Interviewer: The target is a recombinase domain-containing protein from Lactobacillaceae.

Target sequence, possibly a single domain: MKKCKVFIKAKGIQYRYQQGKVFVNYNHFLGYTKDAQGKLVIEPEESKVIKRIFYSYLNGMTMKQIANSLKADGILTGSKTKNWRSSGVAKILKNEKYMGDALLQKTYTVDFLNKKRVKNEGIMPQYYVENDHPAIIPKSVFMQVQQLIKQRRNGLTTKNGKHRRLNGKYCFSQKVFCGKCGDILQRNMWYRPEKVAVWRCASRIRRSKTGRRCMIRNVKEPLLKEAAVEAFNQLIEGHELASKQIKANIMKVIKNSKGATLDQIDHQLEKVQMKLIQAANQHQDCDALPQQIMDLRKQKEKVQSRETNQQAKLHSLDEINKLVELHKYGLVDFDEQLVRRLVEKITIFQRYMEFTFKDGEVIRVNM

Starting minibinder sequence: MSRLDLEDFGVPDTPRSRPVQAVLELLLELARDNPDMSDEDRELLEDSGTRLIMFLAIMFGGDSFDEMRRAFFRALRER

Predicted structure:
Amino acid sequence: MKKCKVFIKAKGIQYRYQQGKVFVNYNHFLGYTKDAQGKLVIEPEESKVIKRIFYSYLNGMTMKQIANSLKADGILTGSKTKNWRSSGVAKILKNEKYMGDALLQKTYTVDFLNKKRVKNEGIMPQYYVENDHPAIIPKSVFMQVQQLIKQRRNGLTTKNGKHRRLNGKYCFSQKVFCGKCGDILQRNMWYRPEKVAVWRCASRIRRSKTGRRCMIRNVKEPLLKEAAVEAFNQLIEGHELASKQIKANIMKVIKNSKGATLDQIDHQLEKVQMKLIQAANQHQDCDALPQQIMDLRKQKEKVQSRETNQQAKLHSLDEINKLVELHKYGLVDFDEQLVRRLVEKITIFQRYMEFTFKDGEVIRVNM
Amino acid sequence: MSRLDLEDFGVPDTPRSRPVQAVLELLLELARDNPDMSDEDRELLEDSGTRLIMFLAIMFGGDSFDEMRRAFFRALRER
Repeated sequence: MKKCKVFIKAKGIQYRYQQGKVFVNYNHFLGYTKDAQGKLVIEPEESKVIKRIFYSYLNGMTMKQIANSLKADGILTGSKTKNWRSSGVAKILKNEKYMGDALLQKTYTVDFLNKKRVKNEGIMPQYYVENDHPAIIPKSVFMQVQQLIKQRRNGLTTKNGKHRRLNGKYCFSQKVFCGKCGDILQRNMWYRPEKVAVWRCASRIRRSKTGRRCMIRNVKEPLLKEAAVEAFNQLIEGHELASKQIKANIMKVIKNSKGATLDQIDHQLEKVQMKLIQAANQHQDCDALPQQIMDLRKQKEKVQSRETNQQAKLHSLDEINKLVELHKYGLVDFDEQLVRRLVEKITIFQRYMEFTFKDGEVIRVNM
Repeated sequence: MSRLDLEDFGVPDTPRSRPVQAVLELLLELARDNPDMSDEDRELLEDSGTRLIMFLAIMFGGDSFDEMRRAFFRALRER
């Protein structure tokens, strides 16, 4: 019989361990350490490395680029070496333990005299434990990474033996639409007079459902790239105005806050202190008044600390403005990762294009 | 804090990214400290955070504007 895969979903990690049927291997595990009971807990500094690996991959870096970046920064592997390899990055990206889950019995013993272990390809039951330990990577992010790994692997069967992404390969894929008919533009390679990628409305290639062929222009990919650079530069230029609006928004919310002000607390303190003096002079019961004074003083310290912290963080906007000014000259070269990260859609018109960014900004490029 | 750590989204922790982190933290602290704030004021914080997250994506990389914004909005609505 070929395989038996039994996935046992479990809630409450500790309860399942008391049943004696779930075992997690804690050996050599970057991002985690063990508590006094031998359970996995997040190691804060190593978890930053894990997060960096996952989000760098989602941002478009290859596993080799990630490994080289980690090595260049002197970051240690789980084996405490600087020898990052793309295979090690791949193992981390595929490891379900980073989303807090565990798959048990990935290997089993086949020769108990020699203690040989082999991969369990379905011969022995496997146990999947959800929420076995704290997650470093959200499940949605982990699943996106698995999808992206699969997409990048779709080129495995090409005759050149290199991986090629089909739909996710081109940064403009599924982002370019016709402003006249609303249909998607598709990428076609033209070879004459020279090799160039051209984006064409699907309804120009085929009849629309109304039977009419779309009349929108074809857009050569170099022009689309040039327009994207212009759109990003306009987006960057507009961000300085946003910093002034952000400061105004923060100040308005602070002004509208309901919390007690320092003046109100000082006024209350003065009142309670006068009551304490009067009660002491009159030999009256004042047992609650010293506690009220202490509580008000604690409240005052909390408000002072909060206001100091708010002003310090508000001054960070001045540093952001300086960064905007340093980048005022804009981008020179096309960067496909910016399109992948920031562009929601591109709408083609006869004489201009509209770039809709993920923050809702729409930038018109007259190209 | 259980709020928003930009390194979770591939934004390196550098002197250039720290000011943005600080302002995002301030937005979250304002929401947490004022659970009864008006919808209008909450929208001001949402708009401000979205603009900062777009700035991060332009200047420093980071993997997914949508994931960062979604995490920010979730953190903003907690408590």

Designer: Every structure and binding effect we discuss is computed rather than measured.

Interviewer: The first candidate puts L26->Y + S48->L + M54->H into the binder. What happens?

Designer: It is a far poorer predicted binder. In the starting design, L26 on helix 1 nestles among target I250, Q310, K313 and L314. On helix 2, S48 hydrogen-bonds to target N249, and M54 lies against target L235, L342, F357 and D359. Polar histidine may suit that largely greasy patch badly, but the candidate cannot be placed reliably on the target, so its contacts are unknown. The starting design remains our template, the best so far.

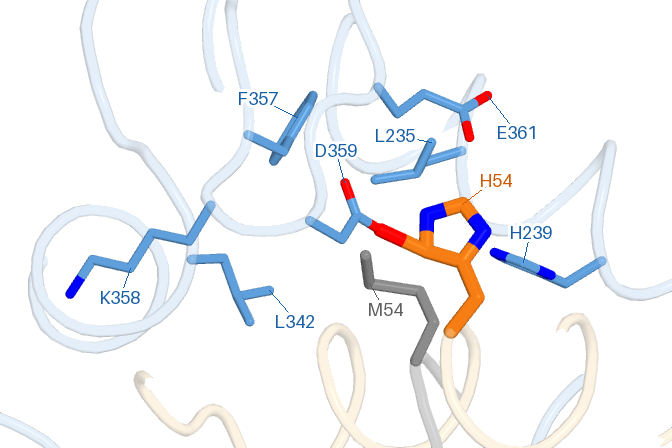
Binder replacement M54->H near target L235, L342, F357 and D359, with the old side chain gray, the new one orange and target residues blue. These views use one predicted model apiece and draw its polar contacts as dashes; the text follows the consensus of the predictions, so the two can differ.

Interviewer: How about F9->Y + S48->R + E67->F?

Designer: The predicted effect is strongly negative, so the template stays. Binder loop residue F9 rests on target Y55, whereas tyrosine only grazes V141 and Q144. Arginine at 48 still touches target I246 but lacks serine's hydrogen bond to N249. On helix 3, phenylalanine turns E67's hydrogen bond with target Q144 into simple packing. Losing those polar links may matter, though the replacements cannot be separated.

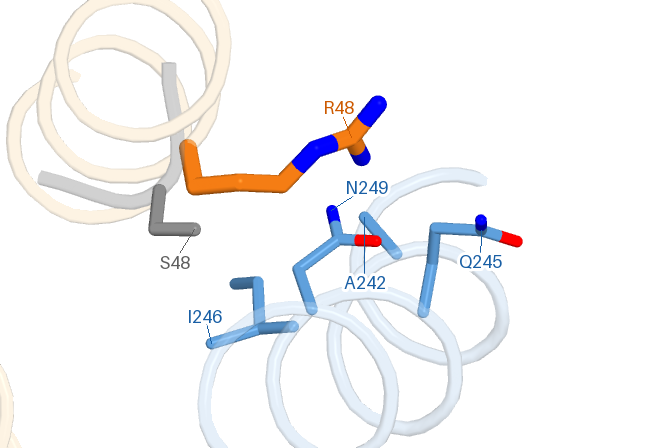
Binder replacement S48->R beside target A242, Q245, I246 and N249.

Interviewer: What does I58->F do?

Designer: It is predicted to boost binding, and this candidate becomes the template. Isoleucine, on helix 2, contacts target L235, I236 and L342. Phenylalanine gives up L235, keeps the others and also reaches F232, L331 and L338. The larger ring probably fills this hydrophobic pocket more completely.

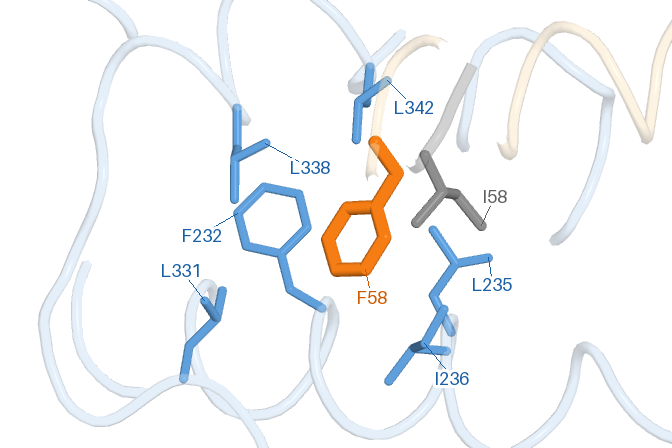
Binder replacement I58->F among target F232, L235, I236, L331, L338 and L342.

Interviewer: And A22->R + T50->P + F55->S?

Designer: That combination is predicted to be deleterious, and it is dropped. F55 on helix 2 spreads across target I236, H239, I320, L323 and V324, a surface that little serine hardly reaches. Proline at 50 preserves the contact with target D359 but may strain the helix. On helix 1, where A22 only skims the target, arginine adds a hydrogen bond to S316 and a salt bridge to E319. Those gains apparently fail to cover the losses, which include binder F58's contact with target F232.

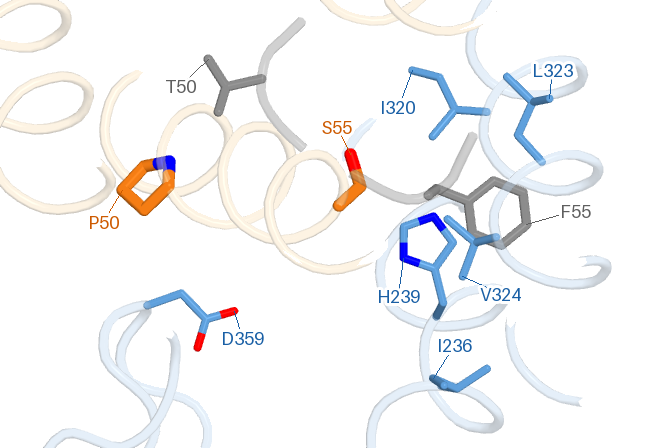
Binder replacements F55->S + T50->P with target I236, H239, I320, L323, V324 and D359.

Interviewer: What comes of P19->V + T50->D + F60->R?

Designer: Predicted binding diminishes sharply, leaving the template in place. Valine at 19, on helix 1, still meets target S316 but exchanges E319 for I320. On helix 2, aspartate at 50 loses threonine's contact with target D359, plausibly because the acids repel. F60 leans on target L323, while arginine merely brushes R341. The whole binder also shifts, breaking the links from its E25 and E29 to target K313 and N309, respectively. No single replacement can take the blame.

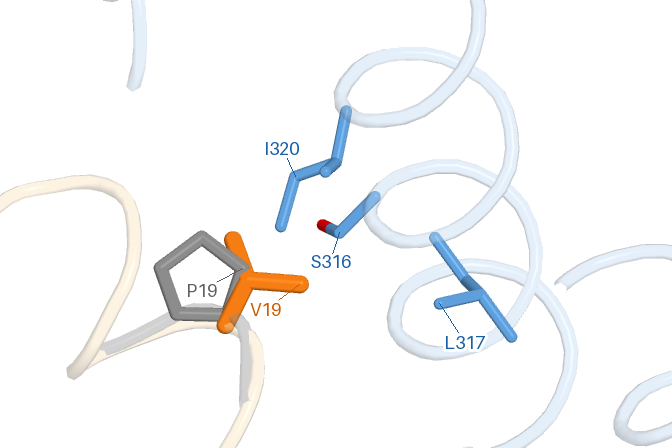
Binder replacement P19->V near target S316, L317 and I320, with the old binder laid onto the new pose.

Interviewer: What about F65->D alone?

Designer: It makes a poorer predicted binder and is not kept. F65, on helix 3, lies against target K358 and D359. Aspartate removes that packing and sets a negative charge close to D359, so both lost surface and repulsion are likely costs. Binder R51 also loses a salt bridge to target E361.

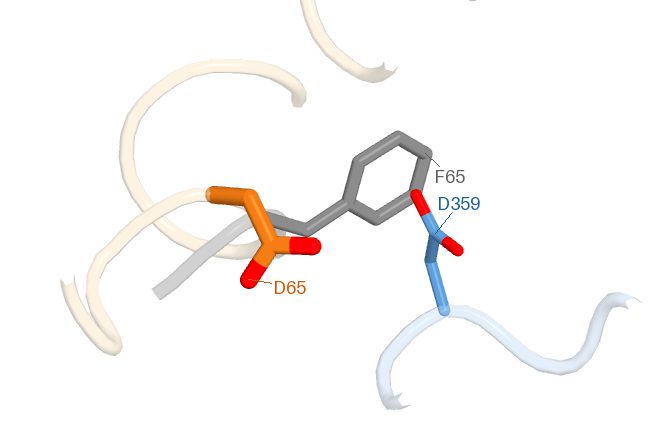
Binder replacement F65->D beside target D359, with the old binder superimposed on the new pose.

Interviewer: How does L26->I fare?

Designer: The predicted effect is negative, so leucine stays. Isoleucine retains target I250 and K313 but no longer reaches Q310 or L314, and new hydrogen bonds elsewhere do not make up the difference. These side chains are equal in size and both hydrophobic, but isoleucine branches nearer the backbone. That suggests shape matters at this spot on helix 1.

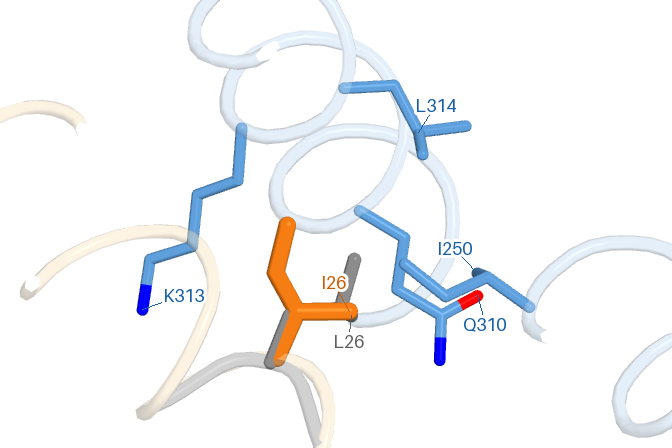
Binder replacement L26->I among target I250, Q310, K313 and L314, with the old binder laid onto the new pose.

Interviewer: And F58->Y?

Designer: It is predicted to be neutral, and the template keeps phenylalanine. Tyrosine holds on to target F232, I236 and L342, though not L331 or L338. Both rings reach F232, which isoleucine does not, so aromatic packing there may be what counts. The added hydroxyl brings no evident advantage.

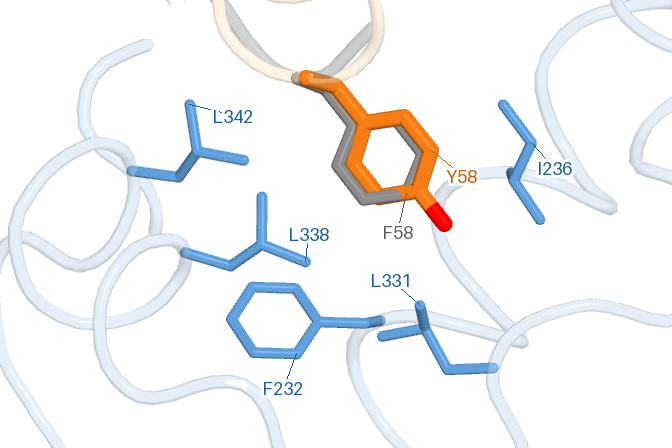
Binder replacement F58->Y with target F232, I236, L331, L338 and L342.

Interviewer: What happens with E40->N?

Designer: Predicted binding is about the same, so the template is unchanged. E40 on helix 2 forms a salt bridge with target K252, and asparagine finds no lasting partner. The bridge seems dispensable, as often happens when water competes for both charges.

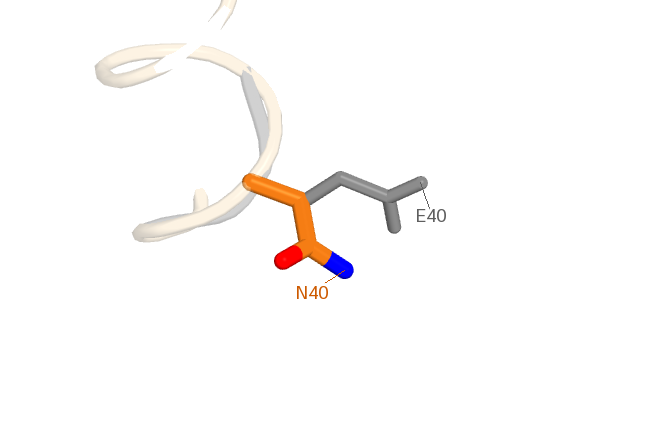
Binder replacement E40->N, with the old binder overlaid on the new pose and no target residue near enough to draw.

Interviewer: And N34->T?

Designer: This is also neutral in the predictions and is not carried forward. N34, in the loop after helix 1, touches target S257, while threonine makes no consistent contact. That touch probably contributes little.

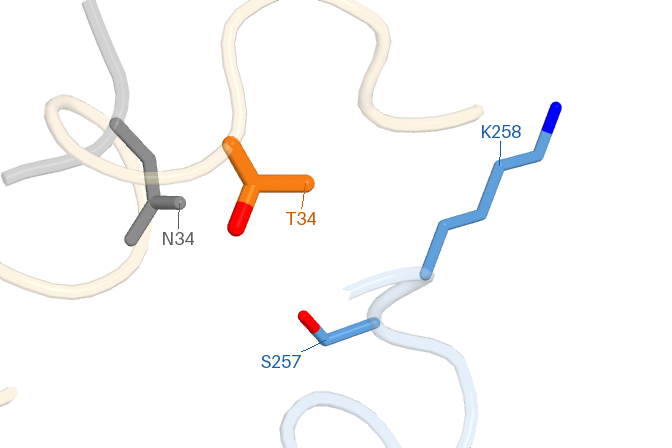
Binder replacement N34->T near target S257 and K258.

Interviewer: What is the result of D33->E + M59->Y + G62->L?

Designer: The set is predicted to be beneficial and gives us a new template. On helix 1, D33 scarcely reaches target R306. The longer glutamate lies along it, forms a salt bridge with it and hydrogen-bonds to Q310. On helix 2, tyrosine keeps M59's contacts with target L323 and H327, adding packing and a hydrogen bond with H239. Loop position 62 only grazes target R341 with either residue. Binder F58 gains target H239, although F55 loses L323 and V324. E33 and Y59 look like the contributors, but this candidate isolates neither.

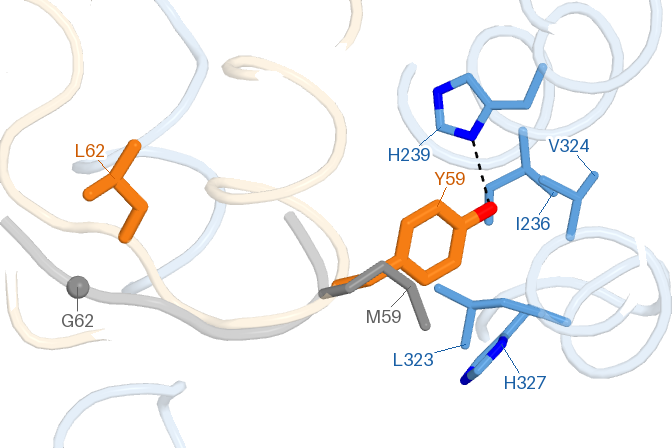
Binder replacements M59->Y + G62->L with target H239, L323, H327 and their neighbors, the old binder laid onto the new pose.

Interviewer: From there, what does Y59->R do?

Designer: It is predicted to diminish binding greatly, so tyrosine stays. Arginine touches and hydrogen-bonds to target H327, but abandons H239 and L323. Its binder neighbors lose contacts too: F58 with target L235 and H239, and F60 with L323. Methionine and tyrosine both offer uncharged packing surface, so this site may tolerate a charge poorly.

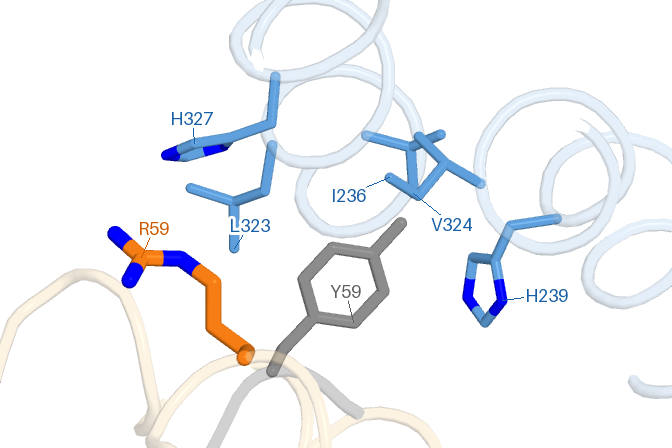
Binder replacement Y59->R among target I236, H239, L323, V324 and H327.

Interviewer: How about R16->A + L56->A + R70->E?

Designer: The predicted effect is negligible, and the template stands. These binder positions lie in a loop, helix 2 and helix 3, respectively. None engages the target persistently before or after replacement, which probably explains why even a charge reversal is tolerated.

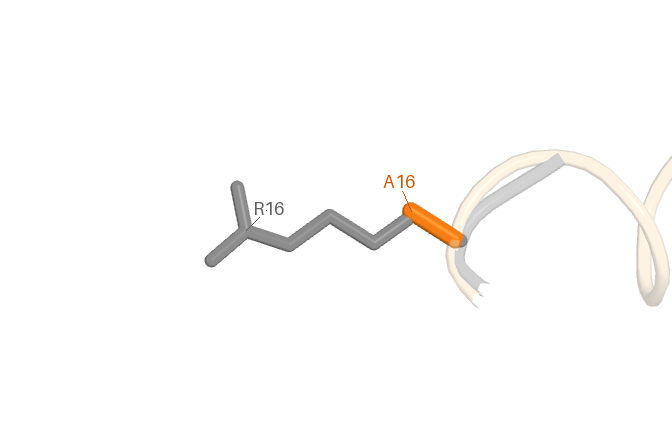
Binder replacement R16->A, with the old binder superimposed on the new pose and no target residue close enough to show.

Interviewer: And L45->W + R51->F + F65->W?

Designer: This candidate is a poorer predicted binder and is set aside. On helix 2, phenylalanine at 51 extends arginine's contact with target I246 to H239, A242 and S243. Tryptophan at 65 keeps target K358 and D359. However, tryptophan at 45 loses leucine's contact with target V253. Binder L30 also leaves V253, and the hydrogen bonds from binder E29 and S48 to target N309 and N249 disappear. The extra bulk may disturb how the helices sit, though which replacement is responsible is unclear.

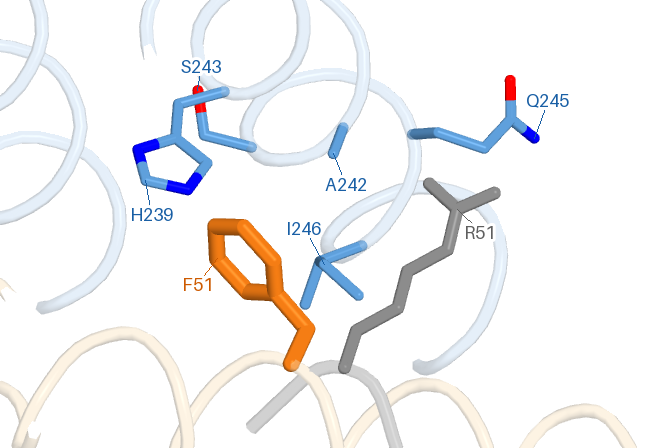
Binder replacement R51->F beside target H239, A242, S243, Q245 and I246.

Interviewer: Which design is best overall?

Designer: The one carrying D33->E + I58->F + M59->Y + G62->L. It is a far better predicted binder than the start, and its interface is modelled with confidence.

Its sequence: MSRLDLEDFGVPDTPRSRPVQAVLELLLELARENPDMSDEDRELLEDSGTRLIMFLAFYFGLDSFDEMRRAFFRALRER

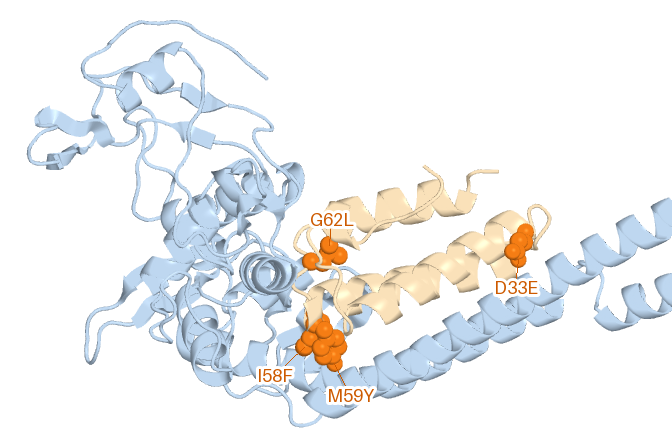
The whole final complex, with the target pale blue, the binder pale orange and side chains that differ from the start as orange spheres.

Interviewer: So what does this target want from a binder?

Designer: The predictions favor an aromatic cluster on binder helix 2: phenylalanine or tyrosine at 58 for the target pocket around F232, I236 and L342, and tyrosine at 59 against H239, L323 and H327. Binder M54 and F55 supply neighboring hydrophobic surface, and small, polar S48 hydrogen-bonds to target N249, although the evidence for keeping these comes from combined replacements.

On helix 1, they favor leucine at 26 and probably glutamate at 33, long enough to pair with target R306. On helix 3, phenylalanine at 65 suits target K358 and D359. Binder positions 16, 34, 40, 56 and 70 appear more forgiving.

The predictions argue against arginine at 59, an acid facing target D359 and isoleucine at 26. More tentatively, they discourage shrinking F55 or crowding positions 45 and 48 with larger side chains.